# Antibody Fv variants against a T9SS sorting domain

The target was a T9SS type A sorting domain-containing protein from Phnomibacter ginsenosidimutans, and the sequence used may represent a single domain.

Target sequence: MFVLNCMLATGQQITYSIADAAGRILMTNKQAVQQGMSQVSVDVSRMPAGILYLQIQTQDGQRTVQKLMKQ

Starting Fv sequence: VH: EVQLVESGGGLVKPGGSLRLSCAASGFTITNDAMNWVRQAPGKGLEWVGRIMSKIFGYPTDYAAPVKGRFTISRDDSKNTLYLQMNSLKSEDTAVYYCTTTGRPEDEPSARDYWGQGTLVTVSS VL: QSVLTQPPSVSGAPGQRVTISCTGSSSNIGASYYVYWYQQLPGTAPKLIIYGNNKRPSGVPDRFSASKSGPSASLAITGLQAEDEADYYCQSLGRSPSTAVVFGTGTKVTVL

The predicted pose of the binder on its target:
């Protein structure tokens, strides 16, 4: 389980994608998130161990990328 | 027809530089991670590095033998991947392949595109 | 660099079954990473024949199959044919950014 902190100016749908170290997309998901500070839980339990790249894109044009280490 | 075509290989002396290109046709690379893989003559495959797609902000990772000497870049508007090779050593002599990985889908992509390779020879 | 160990060569007569082992460690195959298999015909670029441990891309004959158990993977070719004579590489992921993609040492398949 991995938790993302989001700060959004409006309630909106976000899109997030996860890729492995070779760049292979493992999942893409959309989730509605409330205005303001919110937490988004991402279940990585069935994903490979090692480095994962998480990308989040908001409808209002914000984009963030995080490198994760999964055991 | 889908193709990846590498170019820019050749003979270069140790300490020299070379820039490889990989032009894609029949598909656009914008949503794909791209990798460089090399194969020394008579030897096996060796991963060189990878650049992620635009949605990930183009982060790169490199194999230890080349980190700090090689730089991967891409120009999605030209549908082209690049490898800048500096401070070349004899152990960099190989055929260099570009290849795709990672598609944003509900299931893993079964397609895997490779170029024909371009030979880089590092010799005095 | 981490390597996946494969036998240097295997051989079989036409119609026979051959298997190719690919042995890694807890830092790659044993850490639940997916295993891929590539065929490289003489003078050509590699071609993906197995992805996701045991799945075949469209156009790959069902006489190619693969499995994974712990730190080891295996490719099987049944009904061996002359055109199967090639080098075969397994591929997995590694734990470090500098070893993010790991290839096996390669196996030459000879058809007798």
């Amino acid at each position: 389980m991995f938790v993302l902190n989001c700060m959004l100016a409006t309630g909106q749908q976000i899109t997030y994608s996860i890729a492995d170290a070779a760049g292979r997309i493992l999942m893409t998901n959309k989730q509605a998130v409330q205005q303001g500070m919110s937490q988004v839980s991402v279940d990585v339990s069935r994903m490979p161990a090692g480095i994962l790249y998480l990308q989040i894109q908001t409808q209002d044009g914000q984009r963030t990328v995080q490198k994760l280490m999964k055991q | 027809e889908v193709q990846l075509v590498e170019s820019g290989g050749g003979l270069v002396k140790p300490g020299g530089s070379l820039r490889l290109s990989c032009a894609a046709s029949g598909f656009t690379i914008t949503n794909d991670a791209m990798n460089w893989v090399r194969q020394a003559p008579g030897k096996g495959l060796e991963w060189v590095g990878r650049i992620m797609s635009k949605i990930f902000g183009y982060p790169t990772d490199y194999a230890a033998p080349v980190k700090g000497r090689f730089t991967i870049s891409r120009d999605d508007s030209k549908n082209t991947l690049y490898l800048q090779m500096n401070s070349l050593k004899s152990e960099d002599t190989a055929v260099y392949y570009c290849t795709t990985t990672g598609r944003p889908e509900d299931e893993p992509s079964a397609r895997d595109y490779w170029g024909q390779g371009t030979l880089v020879t590092v010799s005095s | 660099q981490s390597v996946l160990t494969q036998p240097p060569s295997v051989s079989g007569a036409p119609g026979q079954r051959v298997t190719i082992s690919c042995t890694g460690s807890s830092s790659n195959i044993g850490a639940s990473y997916y295993v891929y298999w590539y065929q490289q015909l003489p003078g050509t670029a590699p071609k993906l024949i197995i992805y996701g441990n045991n799945k075949r891309p469209s156009g790959v004959p069902d006489r190619f199959s693969a499995s994974k158990s712990g730190p080891s993977a295996s490719l099987a070719i049944t009904g061996l044919q002359a055109e199967d004579e090639a080098d075969y590489y397994c591929q997995s992921l590694g734990r470090s950014p500098s070893t993010a993609v790991v290839f096996g040492t390669g196996t030459k398949v000879t058809v007798l």

The site comprised strand and loop residues within S17–L26, R46–Q55 and R63–Q71. Antibody residues carry the prefix H: (heavy chain) or L: (light chain), and unprefixed residues belong to the target. Numbering is sequential along each chain. All structures and binding outcomes were computational predictions, and none was measured.

The starting Fv, which had no reliable docked arrangement, served as the first lead.

## 1. L:Y33S

L:Y33S was predicted to be beneficial and became the current lead. The Fv now adopted a defined pose, with L:S33 in CDR-L1 just grazing P48. So slight a contact suggested that removing the bulky ring mattered more than anything serine added, although the uncertain starting pose prevented a direct comparison.

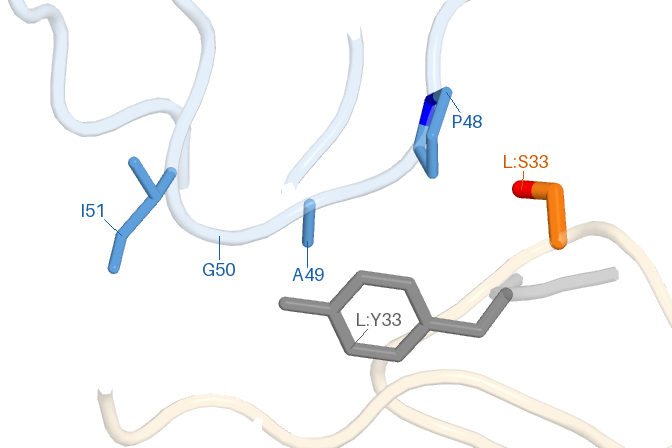
L:Y33S near P48, A49, G50 and I51, with the old side chain in gray, the new one in orange and target residues in blue. Here and below, any dashes link polar atoms that lie close in one sampled model; the description keeps to bonds found in a majority of the models.

## 2. H:A33H

H:A33H was computed to be strongly unfavorable and was discarded. In the current lead, H:A33 of CDR-H1 rested against G23, whereas the histidine variant could not be placed reliably. Because glycine has no side chain, a partner can approach its backbone closely, probably leaving too little room here for an imidazole ring.

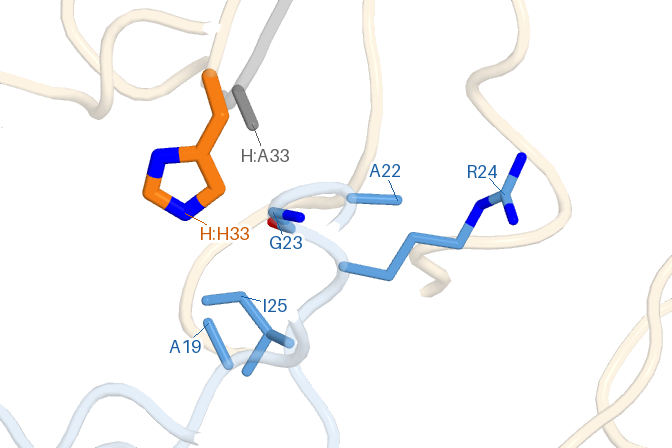
H:A33H with A22, G23, R24 and I25.

## 3. H:I55A + L:Y34W

H:I55A + L:Y34W was superior by the score and became the current lead. In CDR-H2, H:A55 kept the isoleucine's contact with Q55 and added a hydrogen bond from its own backbone to R63. In CDR-L1, L:W34 gave up the tyrosine's hydrogen bond to the R46 backbone but lay against L26 as well as P48, nonpolar residues that suit a broad indole ring. A backbone-to-backbone hydrogen bond with A49 also shifted from L:A31 to L:S32. Neither mutation was tested alone, so the gain belonged to the pair.

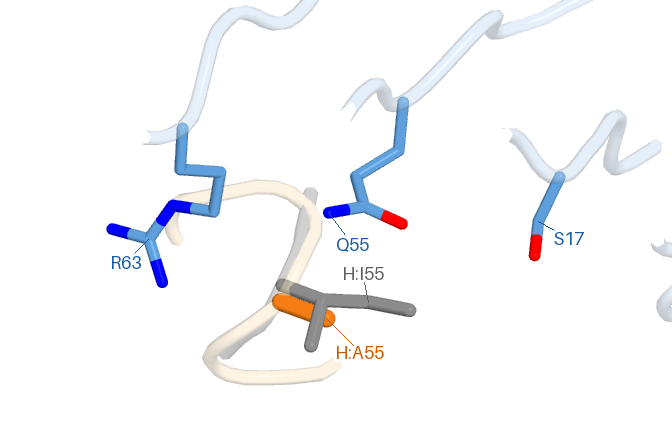
H:I55A with S17, Q55 and R63.

## 4. H:P108Y + L:R95K

H:P108Y + L:R95K was predicted to be neutral and was not kept. Neither proline nor tyrosine at H:108, in CDR-H3, touched the target consistently. In CDR-L3, L:K95 brushed A49, G50, I51 and M69 as arginine had, but no longer reached K70 or Q71. H:T101 also lost its hydrogen bond to the A22 backbone, with no evident net cost.

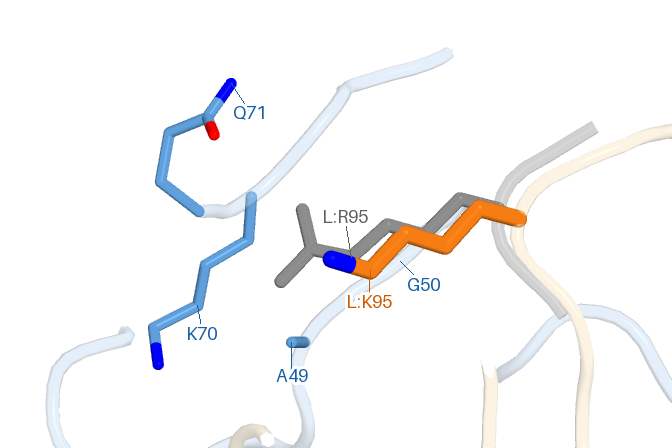
L:R95K with A49, G50, K70 and Q71.

## 5. H:R50D

A large predicted loss followed H:R50D, which was rejected. H:R50 in CDR-H2 had hydrogen-bonded to the A21 backbone and leaned on A22, and no dependable pose remained with aspartate. This short, acidic side chain probably could not span the same gap, and its charge may have been unwelcome near backbone carbonyls and D20.

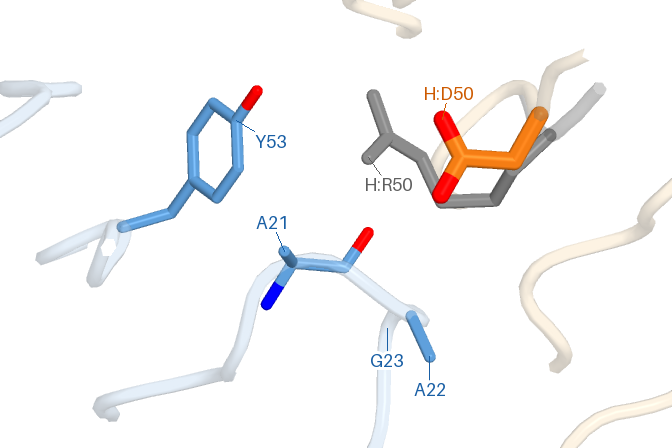
H:R50D with A21, A22, G23 and Y53.

## 6. L:R95F + L:V101H

L:R95F + L:V101H was inferior by the score and was dropped. L:F95 settled against A49, G50 and M69, which arginine had only skimmed. Also in CDR-L3, L:H101 retained the valine's contact with A22, extended it to A21 and hydrogen-bonded to the A21 backbone. These added contacts did not explain the decline, and neither mutation could be singled out.

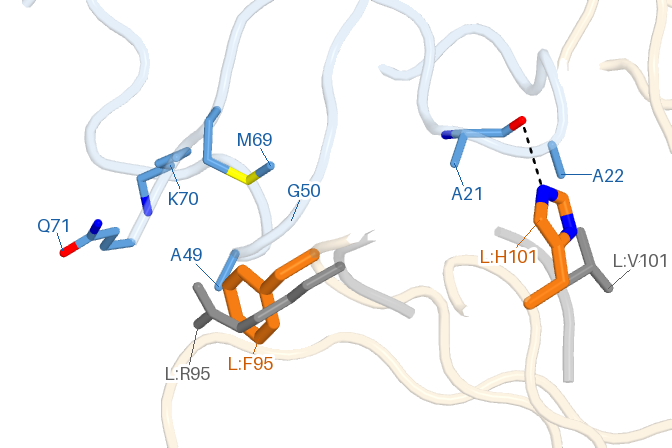
L:R95F + L:V101H with A21, A22, A49, G50 and M69.

## 7. H:P108T + H:S109E

H:P108T + H:S109E was expected neither to help nor to hurt, and the current lead stood. Position H:108 again stayed clear of the target. H:S109 had touched R24, but glutamate formed no stable contact despite its complementary charge. The hydrogen bond from H:T101 to A22 was again absent. This stretch of CDR-H3 appeared to contribute little.

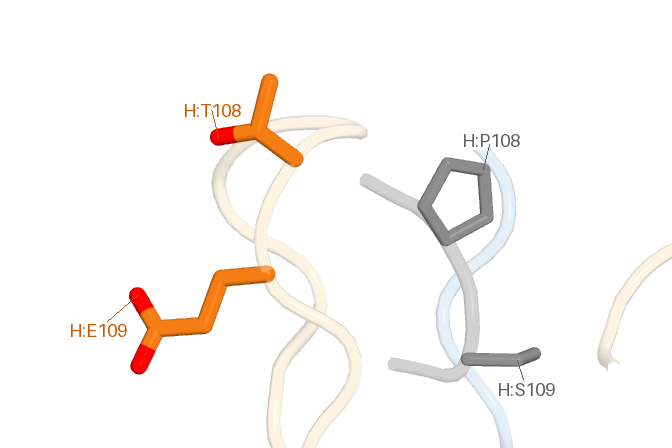
H:P108T + H:S109E, with the old binder overlaid on the new pose and no target residue close enough to be drawn.

## 8. L:Y36W

The computed effect of L:Y36W was neutral, so it was not retained. Both aromatic residues at this CDR-L1 position lay against R24, consistent with the tendency of rings to pair with arginine. New contacts of H:P104 with L26 and L:L93 with P48 may have offset the loss of the H:A55 contact with Q55 and the H:T101 hydrogen bond to A22.

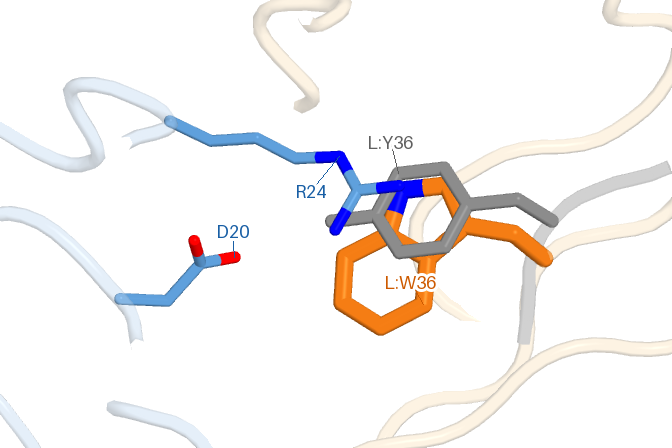
L:Y36W with D20 and R24.

## 9. H:R50K + H:T101N

H:R50K + H:T101N scored about level with the current lead and was not adopted. H:K50 preserved the hydrogen bond to the A21 backbone and exchanged contact with A22 for packing and a hydrogen bond with Y53. Being long and basic, lysine could plausibly substitute for arginine where aspartate had not. In CDR-H3, H:N101 stayed against R24 but lost the threonine's packing and hydrogen bond with A22.

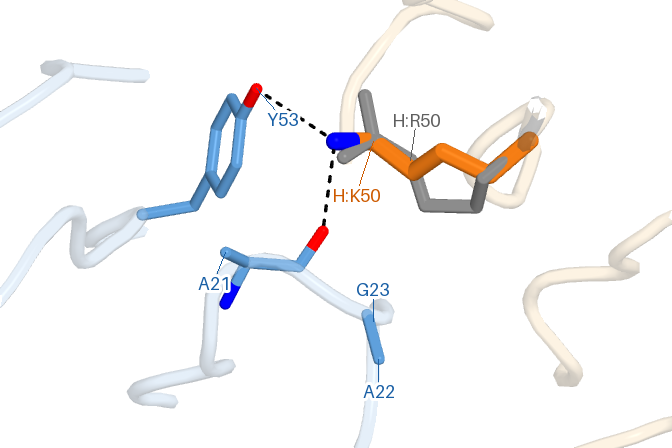
H:R50K with A21, A22, G23 and Y53.

## 10. H:M52L + H:F56V

H:M52L + H:F56V was predicted to be severely deleterious and was discarded. In CDR-H2 of the current lead, H:M52 covered G23 and Y53, while H:F56 spread across A19, I25, Y53 and Q55. The variant had no credible pose. Valine may have been too small for this patch, or branched leucine less adaptable than methionine, but the two effects were not separated.

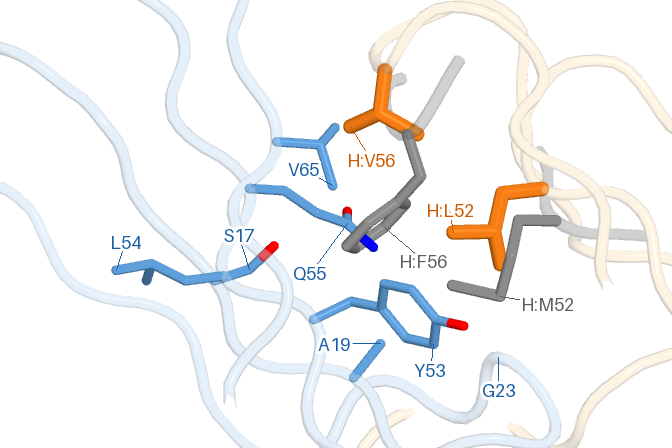
H:M52L + H:F56V with A19, G23, Y53 and Q55.

## 11. H:A33I + L:R95F

H:A33I + L:R95F was far inferior by the score and was rejected. With no reliable pose, neither the H:A33 contact with G23 nor the loose L:R95 contacts had an identifiable replacement. L:R95F had been compatible with a pose in variant 6, whereas enlarging H:A33 alone had abolished it in variant 2. Crowding at G23 was therefore the likelier cause, although L:R95F may have contributed.

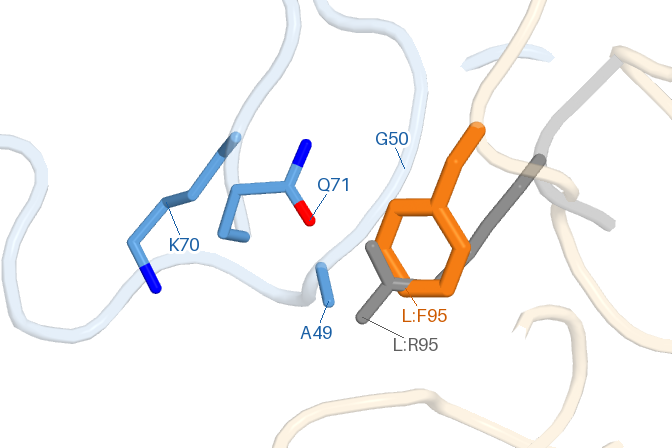
L:R95F with A49, G50, K70 and Q71.

## 12. H:A55R + L:Y36I

H:A55R + L:Y36I was expected to hurt binding and was not carried forward. H:R55 remained against Q55 and gained a hydrogen bond to S17, but the backbone hydrogen bond to R63 disappeared. L:I36 made only marginal contact with R24, against which tyrosine and tryptophan had both packed. Either a positive charge near R63 or the missing ring at R24 could have accounted for the decline.

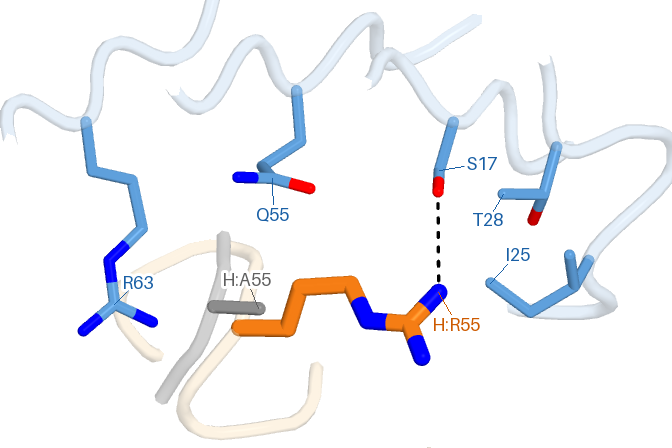
H:A55R with S17, Q55 and R63.

## 13. L:Q91Y

L:Q91Y was computed to be neither favorable nor unfavorable, leaving the current lead in place. The glutamine in CDR-L3 had hydrogen-bonded to R24, whereas tyrosine only grazed A22 and R24. That bond thus appeared dispensable, perhaps because other antibody residues still engaged R24.

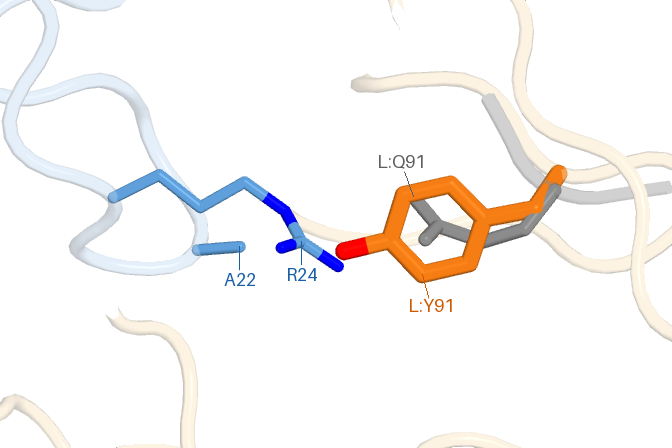
L:Q91Y with A22 and R24.

## 14. H:R50M + L:R95L

H:R50M + L:R95L was predicted to be neutral and was set aside. H:M50 lacked the arginine's hydrogen bond to A21 and contact with A22, and rested on Y53 instead. L:L95 replaced a spread of faint contacts with packing on A49. Elsewhere, L:P97 met M69 and L:V101 met A21, while H:A55 left Q55 and H:D61 lost its hydrogen bond to Y53. In this combination positive charge at H:50 was unnecessary, suggesting that aspartate had suffered from its shortness or negative charge.

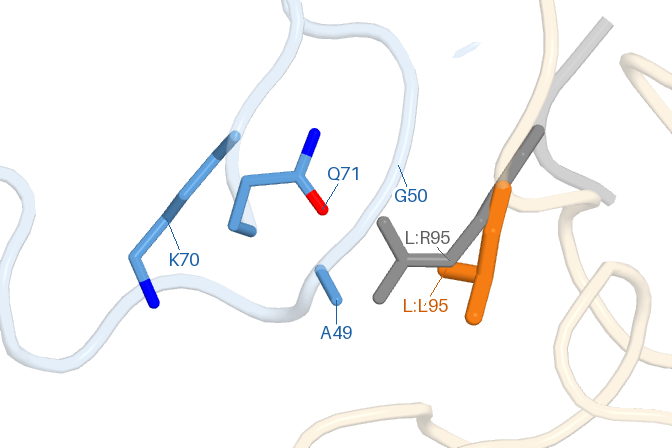
L:R95L with A49, G50, K70 and Q71.

## 15. H:R103D + H:D112E

H:R103D + H:D112E was computed to be favorable and became the current lead. In CDR-H3, H:D103 packed against I25, where arginine had only brushed I25 and T28. H:E112 lightly touched R24, which the shorter aspartate had not steadily reached. H:G102 gained a backbone-to-backbone hydrogen bond with I25 and H:P104 settled on R24, while H:T101 lost its hydrogen bond to A22. Reduced positive charge near R24 may have let the loop lie closer, but neither mutation was isolated.

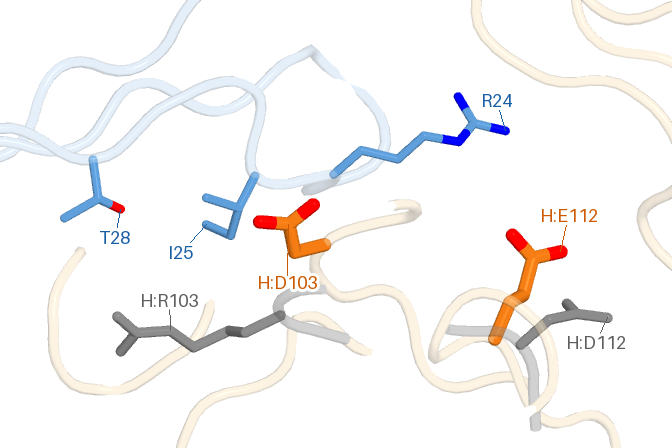
H:R103D + H:D112E with R24, I25 and T28.

## Final design and target preferences

Variant 15 was the best design overall, carrying H:I55A + H:R103D + H:D112E + L:Y33S + L:Y34W. It was far superior to the starting Fv by the score, although its modelled interface was only moderately confident.

Final Fv sequence: VH: EVQLVESGGGLVKPGGSLRLSCAASGFTITNDAMNWVRQAPGKGLEWVGRIMSKAFGYPTDYAAPVKGRFTISRDDSKNTLYLQMNSLKSEDTAVYYCTTTGDPEDEPSAREYWGQGTLVTVSS VL: QSVLTQPPSVSGAPGQRVTISCTGSSSNIGASSWVYWYQQLPGTAPKLIIYGNNKRPSGVPDRFSASKSGPSASLAITGLQAEDEADYYCQSLGRSPSTAVVFGTGTKVTVL

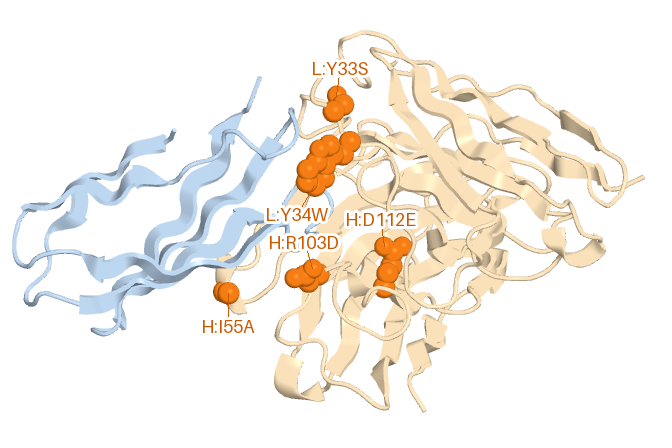
The final complex, with the target in pale blue, the binder in pale orange and side chains that differ from the start as orange spheres.

The modelled interface centered on the D20–I25 loop. H:N35 and H:R50 hydrogen-bonded to its backbone at A22 and A21, H:G102 paired with I25, and the framework residue L:Y38 joined L:Q91 in hydrogen-bonding to R24. CDR-H2 covered the strand surface around Y53 and Q55, while CDR-L1 covered L26, P48 and A49.

The predictions favored alanine at H:33 against G23, a long side chain at H:50 (arginine, lysine or methionine), and serine over tyrosine at L:33. Evidence from paired mutations also favored methionine at H:52 and phenylalanine at H:56 over the Y53 patch, alanine at H:55, tryptophan at L:34 against L26 and P48, an aromatic ring at L:36 against R24, and acidic residues at H:103 and H:112. Position H:108 tolerated varied side chains, and the hydrogen bonds of L:Q91 and H:T101 appeared expendable.

The predictions argued most strongly against bulk at H:33, aspartate at H:50 and H:M52L + H:F56V, and more moderately against L:R95F + L:V101H and H:A55R + L:Y36I.